The target is a DUF6075 family protein from Ruminococcus. Its site comprises the N-terminal stretch, the helix that follows, and a loop leading into the next helix.

Target sequence: MNTIFRNSQHFDRCRKTLKQMRSSDCYHTAIAYLFTLDDVCYQHFADLFDLESDAILGENALSLSWQTDTSRKTTRLAFNLWNSFEDGIYSSVDAIFNCEYAPFFWEAIKLRFPEYTKGE

Starting design, a 78-residue minibinder: MTVKEKTAAAADEFIERIRKGAKLDMSFAFEIWFSITRFLDHEPGKPAENARDLLDLMADGKIGFEETLQRVKEAVSA

Here is the predicted structure of the unmutated complex.
Amino acid sequence: MNTIFRNSQHFDRCRKTLKQMRSSDCYHTAIAYLFTLDDVCYQHFADLFDLESDAILGENALSLSWQTDTSRKTTRLAFNLWNSFEDGIYSSVDAIFNCEYAPFFWEAIKLRFPEYTKGE
Amino acid sequence: MTVKEKTAAAADEFIERIRKGAKLDMSFAFEIWFSITRFLDHEPGKPAENARDLLDLMADGKIGFEETLQRVKEAVSA
């Protein structure tokens, strides 16, 4: 699988985040990839994912004052890929992928489901 | 398959792709790093540690892709 990164900073932060996480499985890889796309989620990573308890911090994260329209879509996708969390219709493909980051959202889905991205 | 066997097989496959002209870019670096690091996650001992360190150096641009893969194979075989 040929993973596309937004830029070198995204690449470096994603790897560093994965090294801090309890595992590098598909669940953790999708979290690390999405929450390192830009500064917004990355600077607030502790509001989104707790490294110590190895868990997302839940629906209250979506209402935090630092969230933007784009970061909410990123957060909704990441939480859904982690444990099927959904914020109603706002977690739909139509709602999330109406976003300039849609190409990277595709990559995150491929990272989450690696068994389905390799040729048979 | 053992961790050693999985690592060696993946490294050989990547080396073959390099020799067939794969683009040596950030995406390919991550593919190598990600595919092999997950075999080495939580694998104890100096052989696995050395292999992980080599992959990190590759991703940082400090050593080339094919050199890294050959040295990773050697490290996990030690």

The binder faces this site with its second and third helices. Each step makes one substitution in the template, meaning the best design so far. All structures, and all verdicts on whether binding rises, falls or holds, are computed rather than measured.

## Step 1: Trp33Asp

The predicted consequence of Trp33Asp is a loss in complex formation. Trp33, on the binder's second helix, lies against target Arg15, Leu18 and Lys19, while the variant cannot be placed with confidence. Aspartate might seem suited to two basic neighbours, but its charge probably cannot replace a broad ring resting on their aliphatic stems.

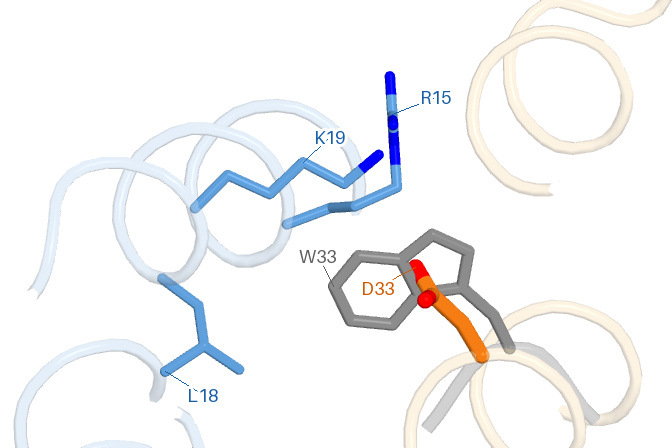
Trp33Asp, with the old side chain in gray, the new one in orange, and target Arg15, Leu18 and Lys19 in blue. Only one of the repeated predictions is pictured each time, with dashes for its possible hydrogen bonds; only those that persist from model to model count as bonds in the text.

## Step 2: Ala59Val

The modelled interaction of the Ala59Val variant loses strength against the template. Ala59, on the binder's third helix, sits against target Phe11 and Arg15. Valine yields no reliable bound structure, possibly because its branched side chain needs more room than this close approach allows.

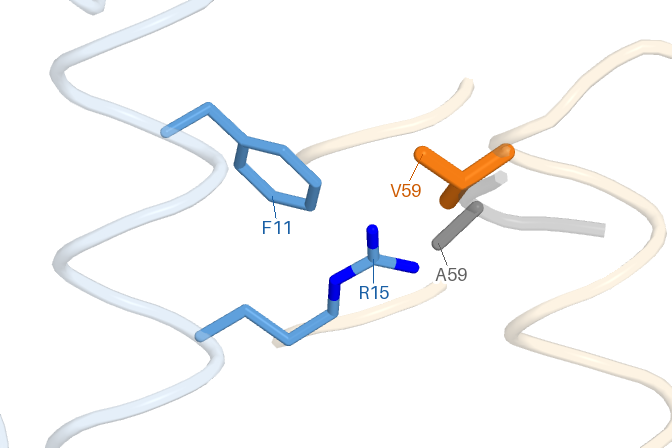
Ala59Val beside target Phe11 and Arg15.

## Step 3: Ala59Ser

Ala59Ser is expected to weaken the complex. Serine is close to alanine in size, yet its placement at target Phe11 and Arg15 is also uncertain. Burying a hydroxyl without a partner is costly, so the two results suggest a position that is both tight and nonpolar.

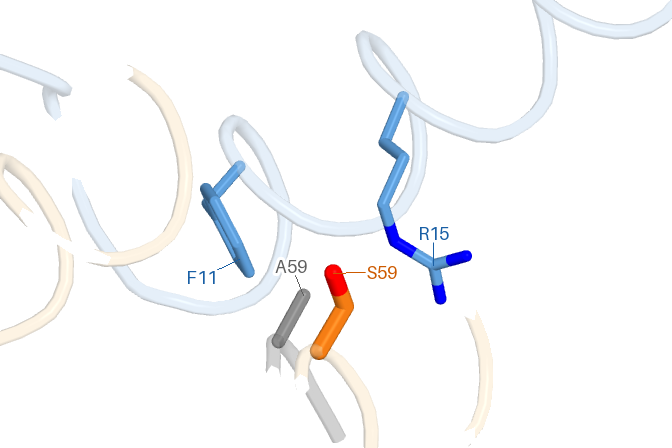
Ala59Ser beside target Phe11 and Arg15.

## Step 4: Phe30Met

Relative to the template, Phe30Met is predicted to strongly disfavor complex formation. Phe30, on the second helix, nestles among target Thr3, Phe5, Phe11 and Leu18, and no dependable pose emerges with methionine. Hydrophobicity alone seems insufficient, since a flexible chain lacks the flat face that phenylalanine offers the target's rings.

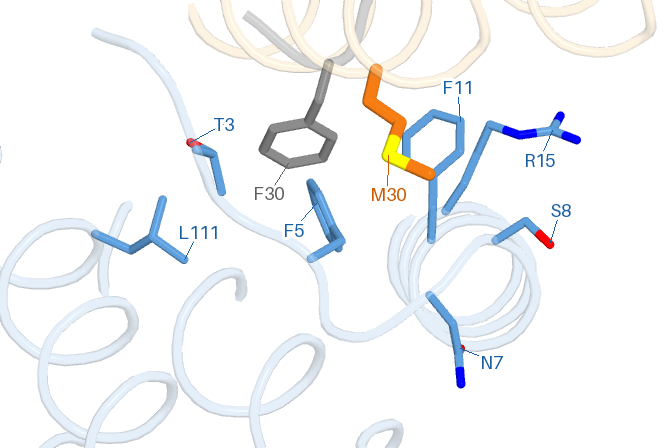
Phe30Met with target residues including Thr3, Phe5 and Phe11.

## Step 5: Phe30Ile

Between the template and the Phe30Ile variant, the better predicted binder is the template. The loss is smaller than with methionine, though without a trustworthy pose the difference is unexplained. Isoleucine's short, branched shape probably fills the space by target Phe5 and Phe11 less well than a ring.

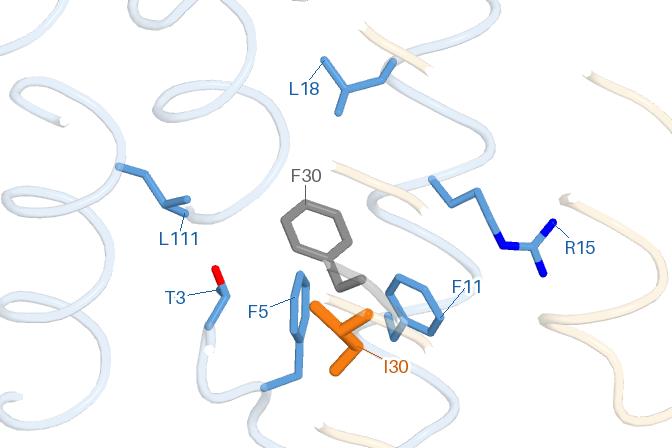
Phe30Ile with target residues including Phe5, Phe11 and Leu18.

## Step 6: Glu31Leu

Glu31Leu is predicted to leave the binder holding the target less tightly. In the template, Glu31 on the second helix hydrogen-bonds to the backbone of target Met1. The variant's binding geometry is unresolved, but leucine's side chain cannot make that bond and may be poorly suited to a polar chain end.

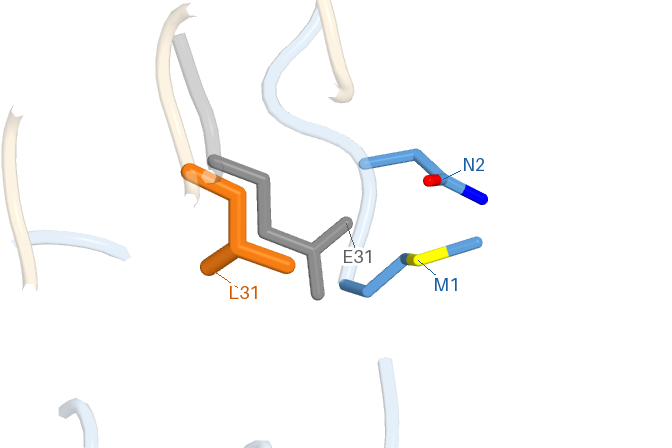
Glu31Leu near target Met1 and Asn2.

## Step 7: Phe30Gln

For Phe30Gln, the computed result is a large loss in binding. The ring's contacts with target Thr3, Phe5, Phe11 and Leu18 give way to an uncertain arrangement. An amide needs hydrogen-bond partners, which this largely nonpolar patch probably supplies poorly.

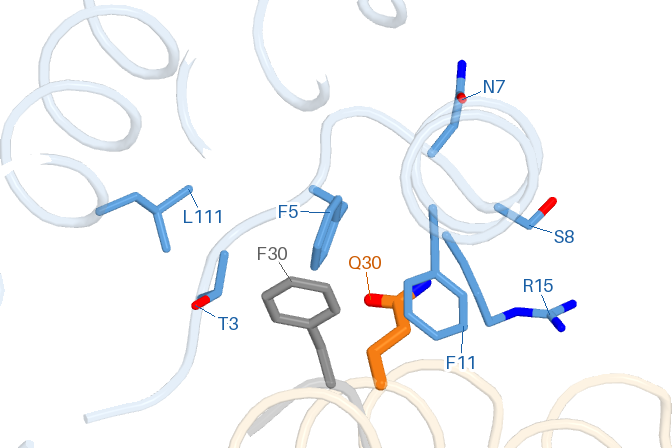
Phe30Gln with target residues including Thr3, Phe5 and Phe11.

## Step 8: Ala29Arg

With Ala29Arg, the modelled interaction loses much of the template's strength. Ala29, on the second helix, only grazes target Phe11, and the arginine variant has no convincing docked structure. Crowding is a plausible cause: a residue that makes little contact may still have little room to grow.

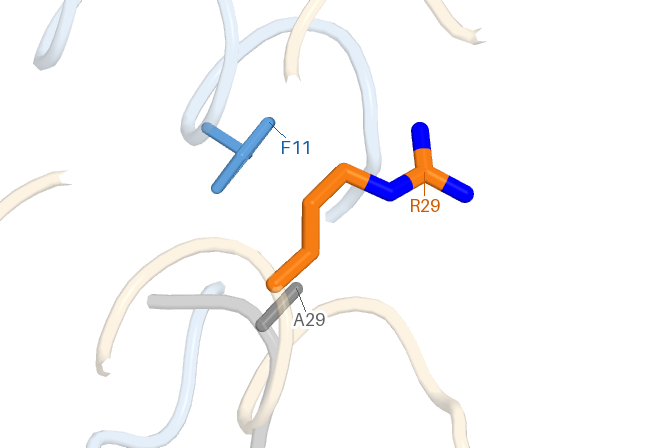
Ala29Arg beside target Phe11.

## Step 9: Met26Ser

Met26Ser is expected to make the complex weaker. Met26, also on the second helix, stretches across target Asn7, Ser8 and Phe11. The variant's contacts cannot be assigned reliably, but serine is likely too short and polar to cover that surface.

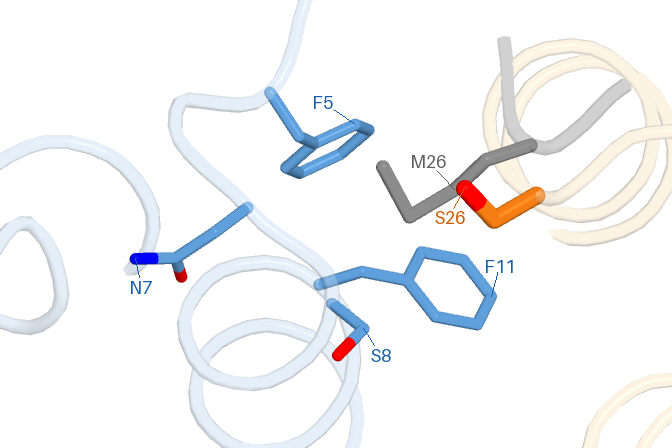
Met26Ser with target Phe5, Asn7, Ser8 and Phe11.

## Step 10: Trp33Phe

Compared with the template, Trp33Phe disfavors complex formation in the prediction. It keeps an aromatic ring, yet gives no assured fit against target Arg15, Leu18 and Lys19. The larger surface of tryptophan seems to matter beyond aromatic character alone.

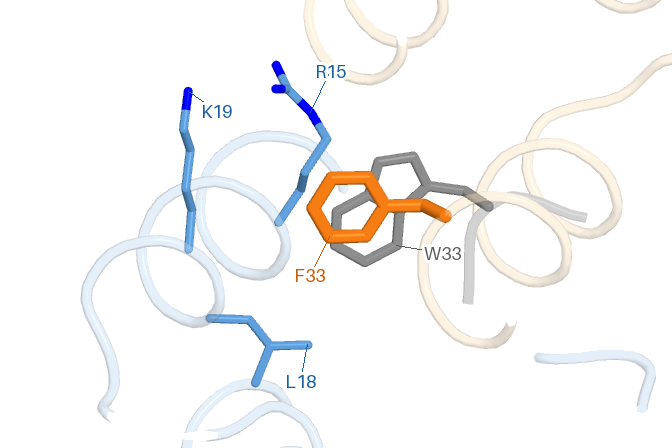
Trp33Phe with target Arg15, Leu18 and Lys19.

## Step 11: Phe30Glu

Of the template and the Phe30Glu variant, the template is by far the better predicted binder. No credible pose replaces the packing of Phe30. Glutamate removes the ring and would bring a charge among target Phe5, Phe11 and Leu18, where shedding its water is probably expensive.

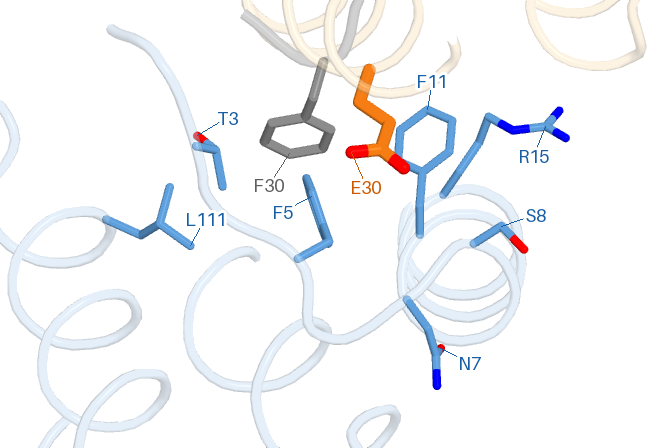
Phe30Glu with target residues including Phe5, Phe11 and Arg15.

## Step 12: Glu31Met

Glu31Met is expected to loosen the binder's hold. Methionine is a poor stand-in for glutamate in the hydrogen bond to the backbone of target Met1, and the variant's placement is doubtful. Together with leucine, it suggests that nonpolar side chains do not suit this edge. The starting design remains the template.

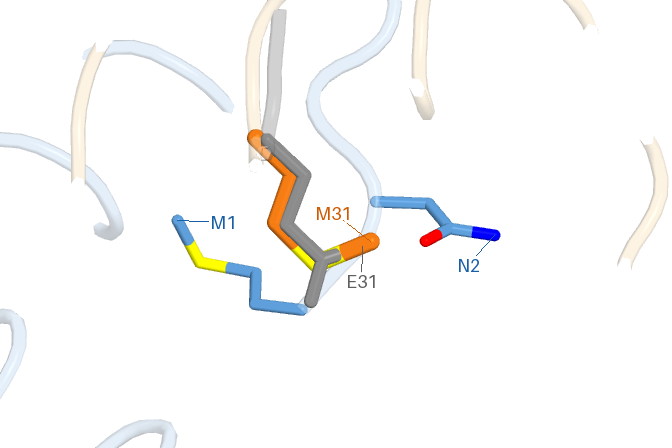
Glu31Met near target Met1 and Asn2.

## Step 13: Thr37Phe

The predicted effect of Thr37Phe is a large gain in complex formation. Thr37, one helical turn beyond Trp33, makes no lasting contact, whereas phenylalanine reaches target Leu18, Lys19 and Ser24. The ring probably extends the packed face of the helix, outweighing a hydrogen bond lost between binder Asp41 and target Ser24. This variant becomes the template.

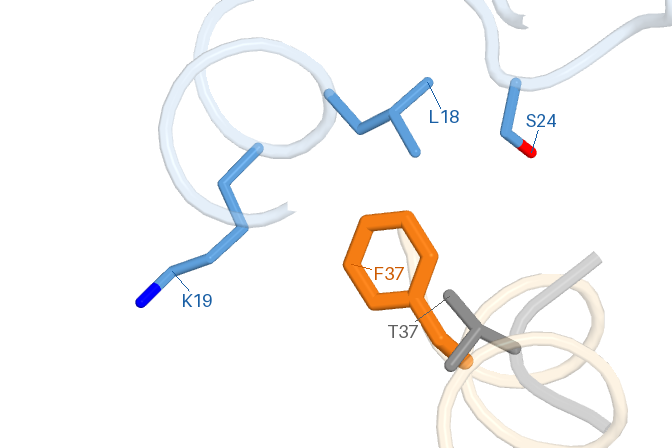
Thr37Phe with target Leu18, Lys19 and Ser24.

## Step 14: Asp41Gln

The modelled interaction of the Asp41Gln variant gains strength over the template. Asp41, at the end of the second helix, only brushes target Ser23 and Ser24. Glutamine rests against Ser23 and hydrogen-bonds to the backbones of target Met21 and Ser24, as well as to the Ser24 side chain. Its longer reach and its ability to both donate and accept hydrogen bonds likely suit this loop. Gln41 is carried forward.

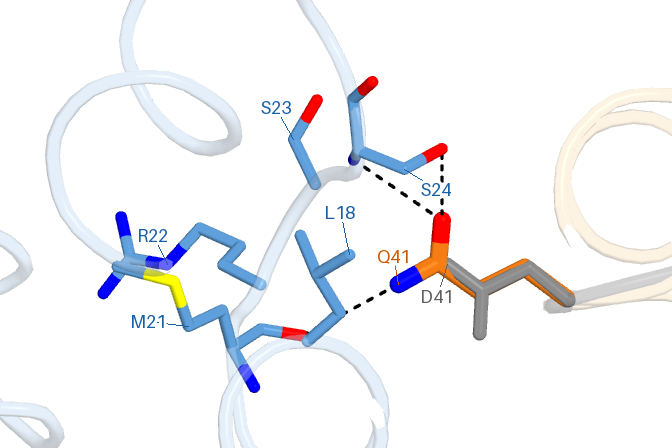
Asp41Gln with target Leu18, Met21, Arg22, Ser23 and Ser24.

## Step 15: Phe34Leu

Phe34Leu is expected to strengthen the complex. Phe34, midway along the second helix, presses on target Leu18 and Ser24, while leucine touches these and Thr29 only lightly.

The benefit may come from its neighbours. Binder Phe30 gains contact with target Cys14, and binder Arg38 now lies against target Ser24 and hydrogen-bonds to its backbone, although binder Phe37 loses its packing with target Leu18. A smaller side chain perhaps lets the helix settle better. Leu34 joins the template.

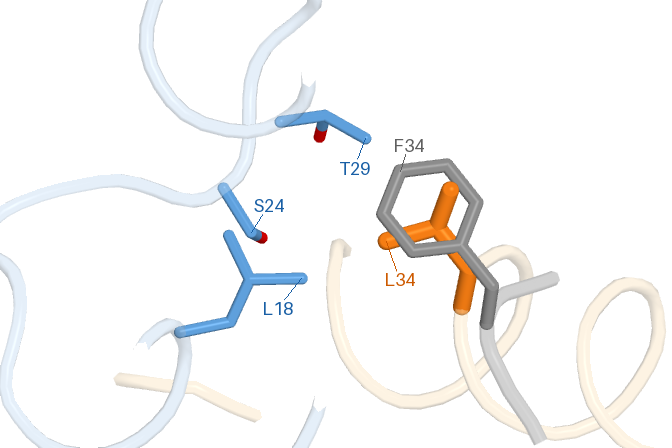
Phe34Leu with target Leu18, Ser24 and Thr29.

## Step 16: Trp33Ala

Relative to the template, Trp33Ala is predicted to sharply disfavor complex formation. Alanine keeps none of tryptophan's packing against target Arg15, Leu18 and Lys19. Binder Phe30 also loses contact with target Arg15, and binder Arg38 loses a hydrogen bond to target Thr29, suggesting that tryptophan helps seat the residues on either side.

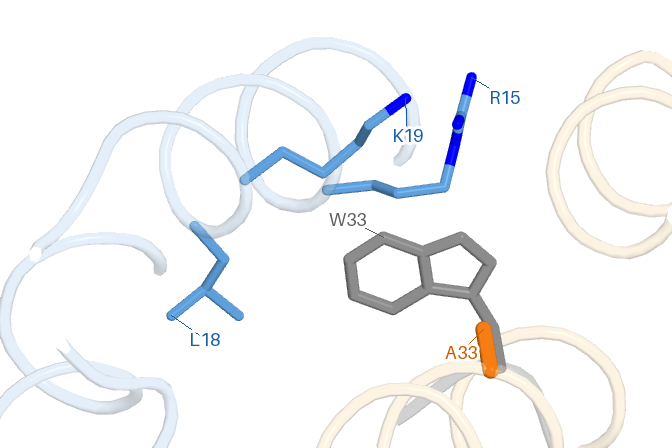
Trp33Ala with target Arg15, Leu18 and Lys19.

## Step 17: Glu31Asp

Between the template and the Glu31Asp variant, neither is clearly the better predicted binder. In this template Glu31 only skims target Met1, and aspartate does the same. Length seems to matter little when the acidic group is retained. The template keeps Glu31.

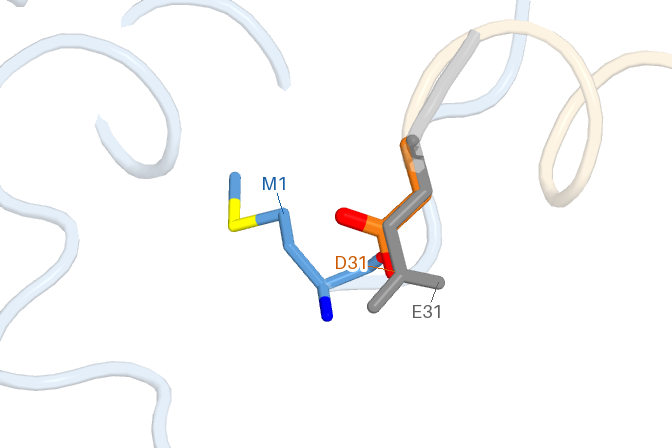
Glu31Asp near target Met1.

## Step 18: Ala75Val

Ala75Val is predicted to leave binding about as tight as before. Position 75 is on the binder's fourth helix, where neither side chain consistently meets the target. Binder Met26 loses contact with target Phe5, with no evident cost. The template keeps Ala75.

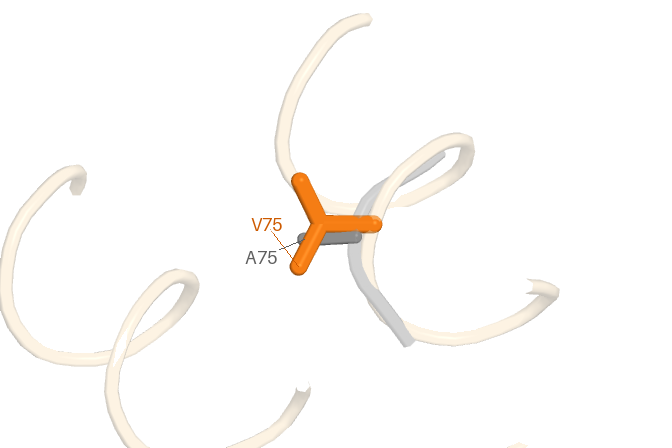
Ala75Val, with no target residue close enough to be drawn.

## The final design

The best design overall carries Phe34Leu, Thr37Phe and Asp41Gln. It is predicted to bind far better than the starting design, and its interface is modelled with confidence.

Final sequence: MTVKEKTAAAADEFIERIRKGAKLDMSFAFEIWLSIFRFLQHEPGKPAENARDLLDLMADGKIGFEETLQRVKEAVSA

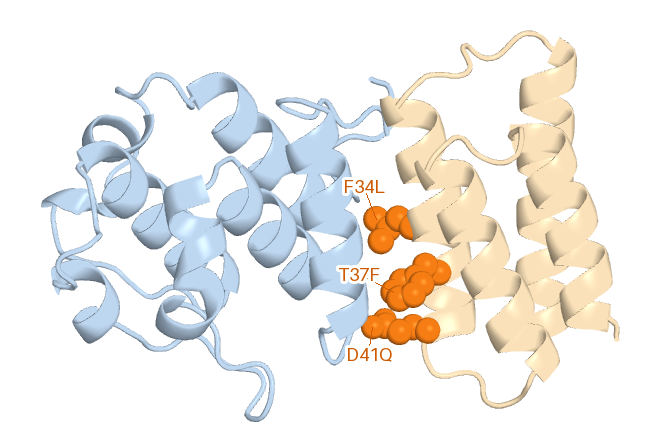
The final complex, with the target in pale blue, the binder in pale orange, and the side chains that differ from the start as orange spheres.

## What this target wants

The predictions favor a row of aromatic side chains along the binder's second helix. Phe30 occupies the patch around target Phe5, Phe11 and Leu18, Trp33 covers target Arg15, Leu18 and Lys19, and Phe37 continues the packing to target Ser24. Beside this row, methionine is preferred to serine at binder position 26, and leucine to phenylalanine at 34, at least with Phe37 and Gln41 present.

At the target's loop, the predictions favor hydrogen bonding, with glutamine preferred to aspartate at binder position 41. Binder Arg38 and His42 also bond to this loop, Ser27 bonds to target Asn2 and Thr3, and binder Asp56 and Asp60 form salt bridges with target Arg15, with Asp56 also reaching Lys19. These supporting positions are not varied, so their value is inferred from contacts alone.

The predictions argue against aliphatic or polar replacements for binder Phe30, smaller residues in place of Trp33, and arginine at 29. They favor alanine over valine or serine at 59, and an acidic side chain over a nonpolar one at 31.